# A minibinder on a NIPSNAP domain, one side chain after another

The starting design is a 64-residue minibinder that lays four strands and a loop against its target, a NIPSNAP domain-containing protein from Bacilli.

Target sequence: MFYRRKFYIVKNEFVEVFNAHFNENNLPNQIKHGARLLGRWMIPNDETTTEIFAIWEYDSYEKYKEIEANVRGDQEHVSKVNAWYDEHGGRDYVIKNYLLEVRSEQIETTLKRG

Starting binder: QLFLGFEAFAKLAEDDDGYALYARLRLLEDRFGRPYFSLVLTRWPRNGDPSDANTVRIRIPVPQ

The two are predicted to dock like this:
């Protein structure tokens, strides 16, 4: 098993927009290409920002790489993402004003396999 | 953590093949009330979802 954590610090006023994009565009495309979401959560970070994170499960690191390549090669999805950015001021604007931190991390389970 | 009101943001590079490099420096306060600078460097693929970005984060303590 290979586990990946996606982590975000997002301005409060953009949380609804960002979560809608995930649920409507990112998640369906990831599932189409074989990714498995274990969960996605949010919690207040400070007075103006929210922490959002998700945990993804893959059969192996090699399977993860294959799925990620297929996702990035999906031109219909790429076009939807670019259109979404453009609706919100463009990529640079969204990153500068709303998506204050983004991390992708390999993680390991501490649970024993029974 | 708490944002202490200072932020600097810069786009450091972009190429025609669609990677952008951003830097964000923020003055933050940890859970014990100690100030620090957070430097976040993000490499952002042009043709990818925002979730495809790769990030390096460096914490620089402010002397008390």

On the binder's strands, Phe9, Tyr22 and Trp44 gather around target Ile95, while Lys11 and Arg57 form salt bridges with target Asp92 and Glu101, respectively. The loop from binder Arg46 to Ala53 reaches toward target Arg91, Arg72 and Lys6. All structures and binding effects here are predictions, not experimental findings.

## The loop beside target Arg91

Trial 1 combines Gln1Met with Arg46Ile and ranks about level with the start, which is retained. Either residue at binder position 1 only grazes the target. Ile46 keeps the arginine's packing and backbone hydrogen bond with target Arg91, suggesting that a positive charge is dispensable here.

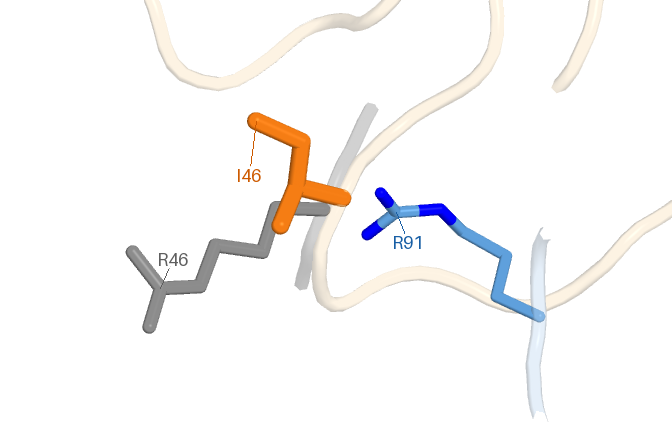
Arg46Ile beside target Arg91, with the old side chain gray, the new one orange and the target's residue blue. Only one of the repeated predictions is pictured each time, with dashes for its possible hydrogen bonds; some don't hold up in repeat predictions, and the text doesn't count them.

Trial 2, Asn47Glu, comes out far ahead in the prediction and becomes the best design so far. The asparagine skims target Arg72, Val78 and Arg91, and the glutamate is just as loosely engaged with target Val78, Asn82 and Arg91. Its neighbors change more: binder Gly48 gains backbone hydrogen bonds to target Asn82 and Arg91, and binder Asp49 gains a hydrogen bond to target Asn26, although binder Trp44 loses one to target Tyr85. The benefit may therefore come from a better-seated loop.

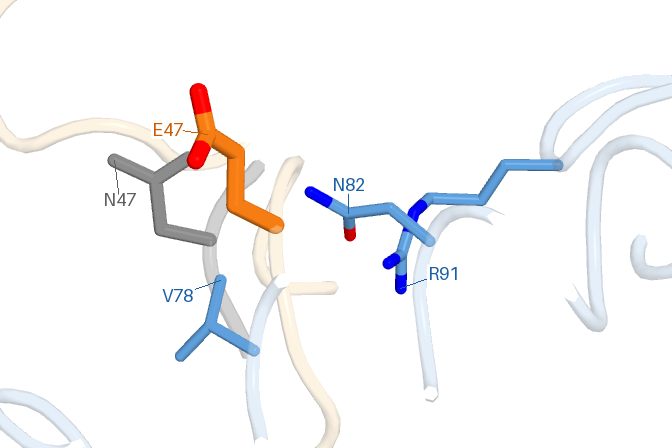
Asn47Glu with target Val78, Asn82 and Arg91.

With Glu47 carried forward, trial 3 makes Gly48Val and ranks far worse. Valine rests against target Arg72 and keeps the backbone bond to target Arg91, but loses the one to Asn82. A branched side chain probably restricts a backbone shape that glycine adopts easily.

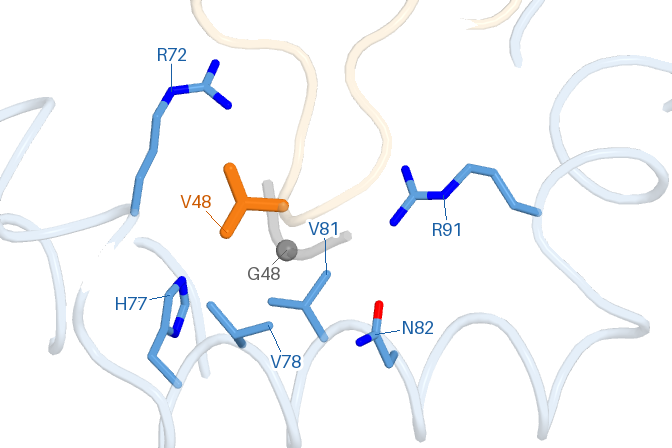
Gly48Val among target residues including Arg72, Asn82 and Arg91.

Asp49Lys, in trial 4, is predicted to impair binding severely. The aspartate hydrogen-bonds to target His21, Asn26 and Tyr85 and forms a salt bridge with target Arg91. Lysine gives all this up, lying against target Val71 with its positive charge near target Arg72. This site appears suited to a short, acidic side chain.

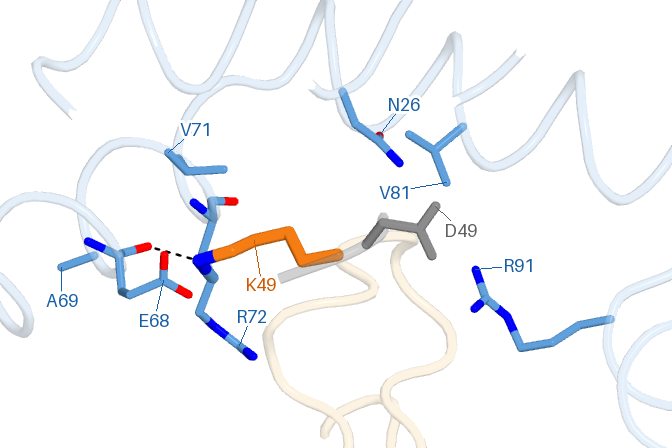
Asp49Lys with target residues including Asn26, Val71, Arg72 and Arg91.

Trial 5 tests Gly48Asp, which comes out far behind in the prediction. Both of glycine's backbone bonds disappear, and the new carboxylate sits near target Glu68. Repulsion between the acids may add to the cost of disturbing the loop.

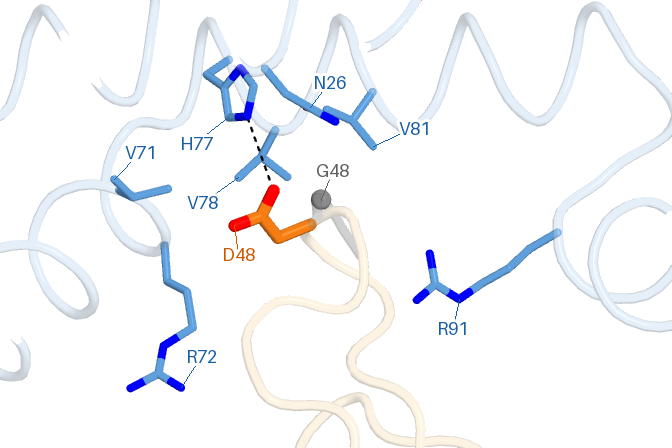
Gly48Asp with nearby target residues, including Arg72, Val81 and Arg91.

In trial 6, Gly48Tyr with Asn54Leu is inferior by the score. Tyrosine contacts target Val71, Arg72 and Val81 and hydrogen-bonds to target His77, but loses glycine's bond to target Asn82. On the fourth strand, leucine abandons the asparagine's contacts with target Arg103 and Ser104. This trial alone cannot separate the two effects.

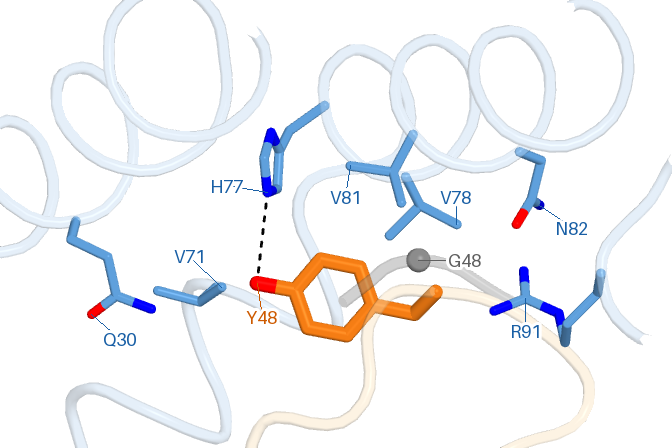
Gly48Tyr among target residues including Val71, His77, Val81 and Asn82.

## The strands and loop around target Ile95

Trial 7 pairs Tyr22Met with Glu47Asp and ranks far worse. On the second strand, methionine still lies against target Asp92 and Ile95 but lacks tyrosine's hydrogen bond to Asp92. Binder Asp47 gains a backbone bond to target Arg91, yet the binder shifts and its Trp44 leaves target Leu99 and Val102. Either swap could be responsible.

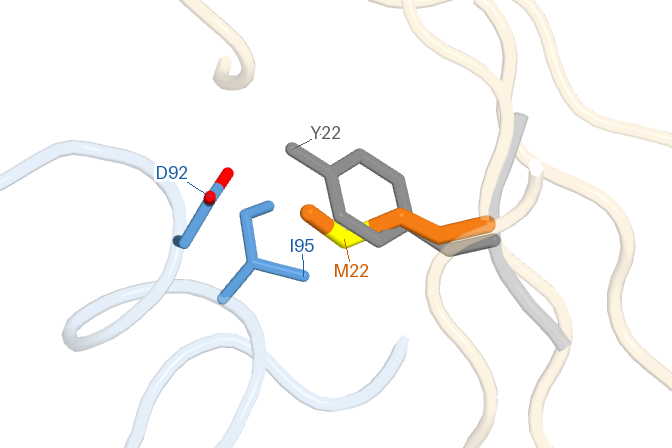
Tyr22Met beside target Asp92 and Ile95.

Arg46Asn and Gly48Gln, together in trial 8, are computed to be unfavorable. The binder settles differently, and both positions lose their backbone bonds to target Arg91. Binder Asn46 now bonds to target Lys6 and Ser104, and Gln48 to target Tyr64. These new partners apparently fail to compensate, especially as binder Asp49 also releases target His21 and Asn26.

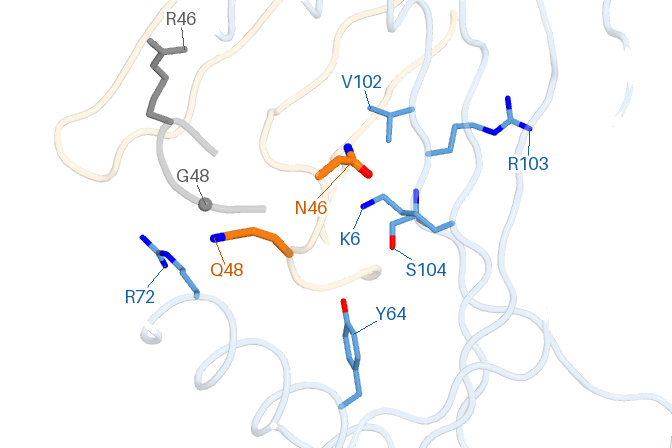
Gly48Gln and Arg46Asn, with the old binder laid onto the new pose near target Lys6, Tyr64, Val102 and Ser104.

Trial 9 makes Phe9Leu and Tyr19Leu, and is far inferior by the score. Beforehand, the phenylalanine covers target Ile95 and Lys96, while the tyrosine leans on and hydrogen-bonds to target Arg72. The variant cannot be placed reliably, so its contacts are unknown. Losing one or both broad aromatic rings is a plausible cause.

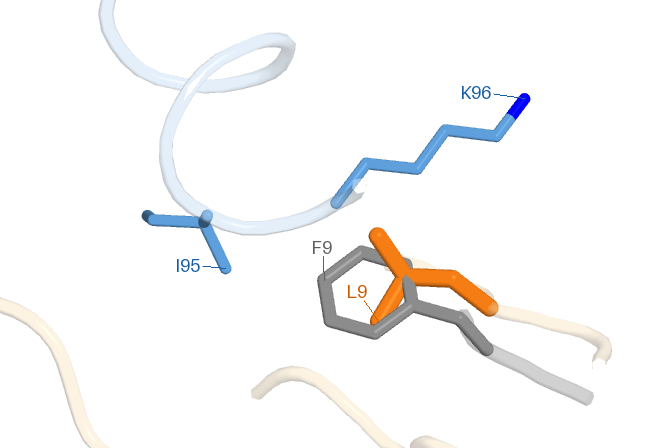
Phe9Leu with target Ile95 and Lys96.

Tyr22Val, in trial 10, is predicted to impair binding greatly. Again, no trustworthy bound arrangement emerges. Valine is short and has no hydroxyl, so it probably cannot replace a tyrosine that both covers target Ile95 and hydrogen-bonds to target Asp92.

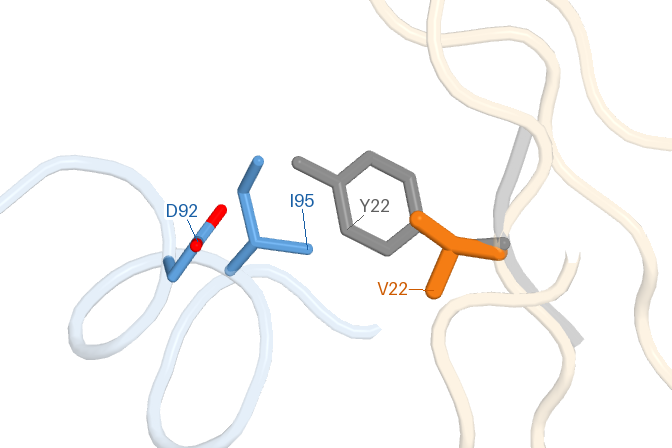
Tyr22Val with target Asp92 and Ile95.

## Around target Lys6, Asn82 and Lys96

Trial 11, Ala53Glu, leaves the ranking essentially unchanged and is not kept. Alanine's packing on target Val102 and backbone bond to target Lys6 give way to a salt bridge with that lysine. Binder Ser51 meanwhile loses bonds to target Lys6 and Tyr64, so gains and losses may cancel.

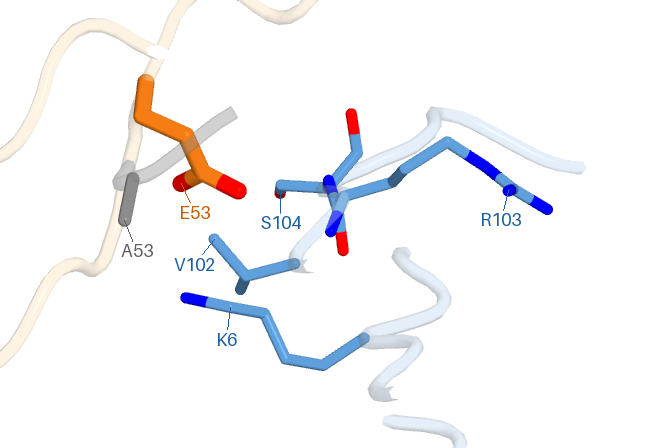
Ala53Glu with target Lys6, Val102, Arg103 and Ser104.

In trial 12, Asp17Gln with Glu47Ser roughly ties the best design so far, which stays in place. Binder position 17 loses a faint contact with target Arg72. Serine hydrogen-bonds to target Asn82, while binder Asp49 trades its bonds to target His21 and Asn26 for one to His77. A negative charge at binder position 47 may thus be optional, though the second swap clouds the comparison.

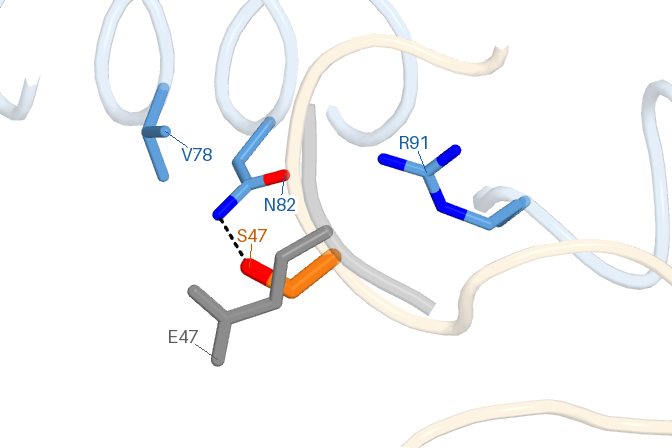
Glu47Ser beside target Val78, Asn82 and Arg91.

Phe9Tyr, in trial 13, comes out behind in the prediction. The ring on the first strand keeps its contact with target Lys96 but loses Ile95, and binder Tyr22 stops packing against target Asp92. The added hydroxyl seems a poor fit for this hydrophobic patch.

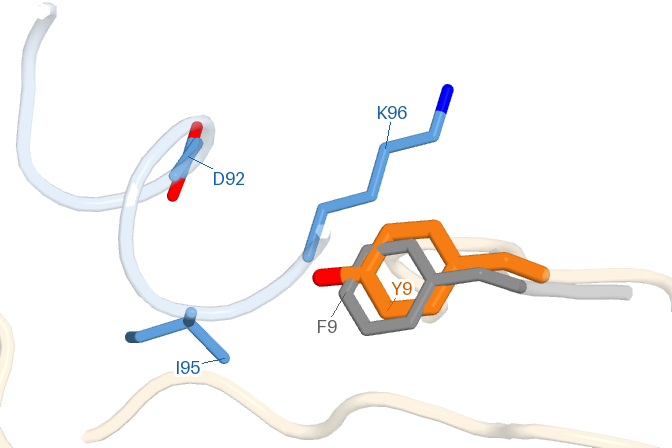
Phe9Tyr with target Asp92, Ile95 and Lys96.

Trial 14 tries Glu47Leu and ranks worse. Like glutamate, leucine only brushes target Asn82 and Arg91, so its own contacts explain little. The effect may be indirect, as binder Asp49 loses packing on target Tyr85 and binder Ser51 loses its bond to target Tyr64.

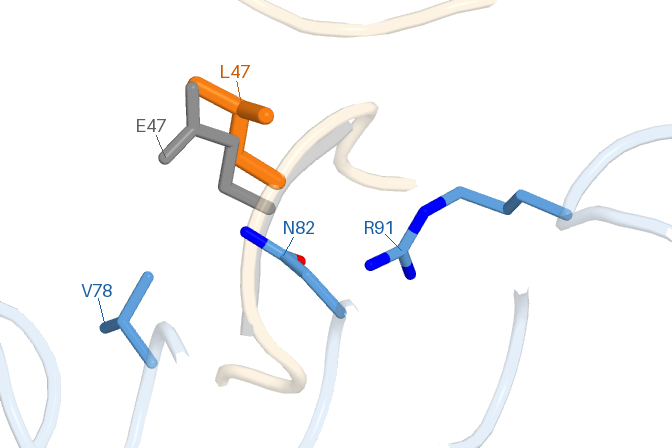
Glu47Leu beside target Val78, Asn82 and Arg91.

## The loop beside target Glu68 and Arg72

Asp52Glu, in trial 15, is computed to be unfavorable. The salt bridge to target Arg72 survives, but the longer side chain brings its charge close to target Glu68. Binder Ser51 also loses hydrogen bonds to target Tyr64 and Glu68. Reach appears to matter here as well as charge.

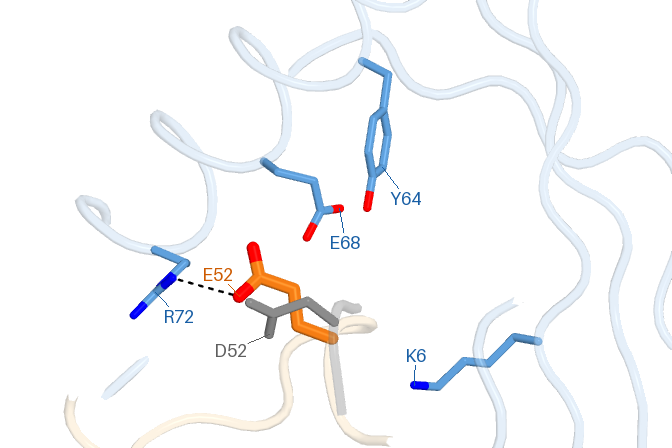
Asp52Glu with target Lys6, Tyr64, Glu68 and Arg72.

Trial 16 makes Gly48Tyr alone and ranks far worse. The ring contacts target Val78 and hydrogen-bonds to target Arg72, but the backbone bond to target Asn82 is lost, as with every replacement of this glycine. Since trial 6 falls less far, Asn54Leu may soften the penalty, though the contacts do not show how.

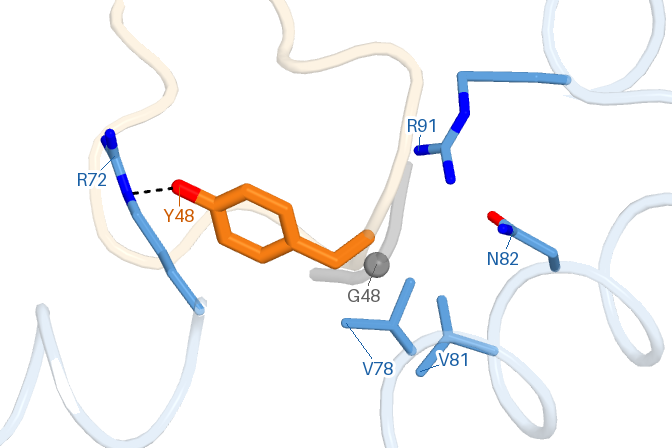
Gly48Tyr with target Arg72, Val78, Val81, Asn82 and Arg91.

## The strand along target Val102

Trial 17 combines Arg46Thr with Thr55Ser and is predicted to improve binding, so both swaps are kept. Binder Thr46 preserves the backbone bond to target Arg91, and Ser55 preserves the fourth strand's hydrogen bonds to the backbone of target Val102. Packing is actually lost between binder Tyr22 and target Asp92, and between binder Asn54 and target Arg103. The contacts do not explain the gain, and neither swap can be credited alone.

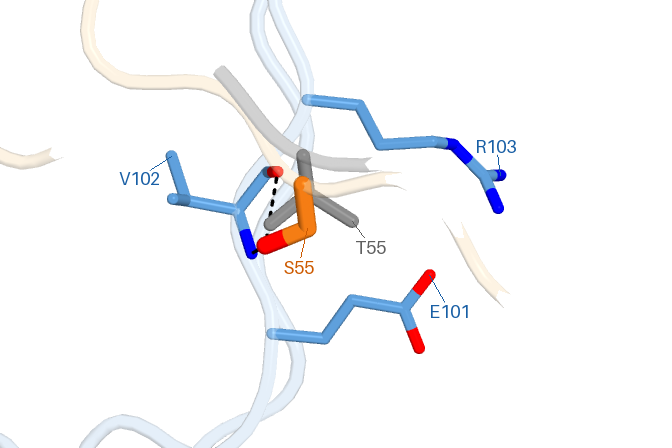
Thr55Ser beside target Glu101, Val102 and Arg103.

## The whole interface

The best design overall carries Arg46Thr, Asn47Glu and Thr55Ser. It ranks far better than the start, and its interface is predicted with confidence.

Final binder: QLFLGFEAFAKLAEDDDGYALYARLRLLEDRFGRPYFSLVLTRWPTEGDPSDANSVRIRIPVPQ

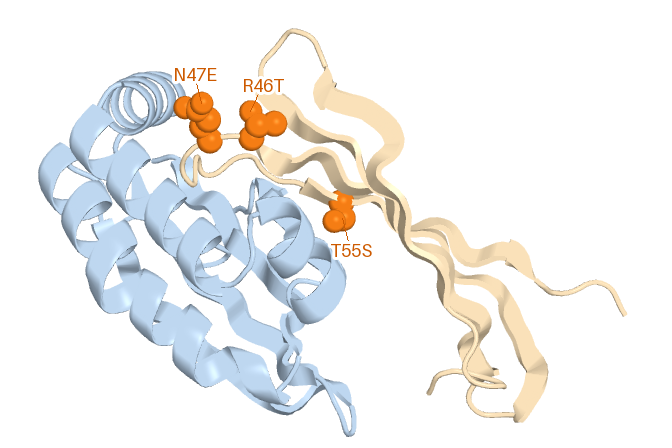
The final complex, with the target pale blue, the binder pale orange and the side chains that differ from the start as orange spheres.

On the binder's strands, the predictions favor aromatic rings around target Ile95: phenylalanine at 9 and a tyrosine at 22 that can hydrogen-bond to target Asp92. Binder Trp44 adds hydrophobic packing, Tyr19 bonds to target Arg72, and binder Lys11 and Arg57 pair with target acids, though none of these four is tested alone.

In the binder's loop, they favor glycine at 48, with its backbone bonded to target Asn82 and Arg91, and aspartates at 49 and 52, facing target Arg91 and Arg72. Binder position 47 does well with glutamate and may accept serine, while Thr46 and Ser55 are favored as a pair.

The changes to avoid, by these predictions, are a side chain at binder position 48, a positive charge at 49, a longer acid at 52, asparagine or leucine at 47, a hydroxyl on the ring at 9 and a small aliphatic residue at 22.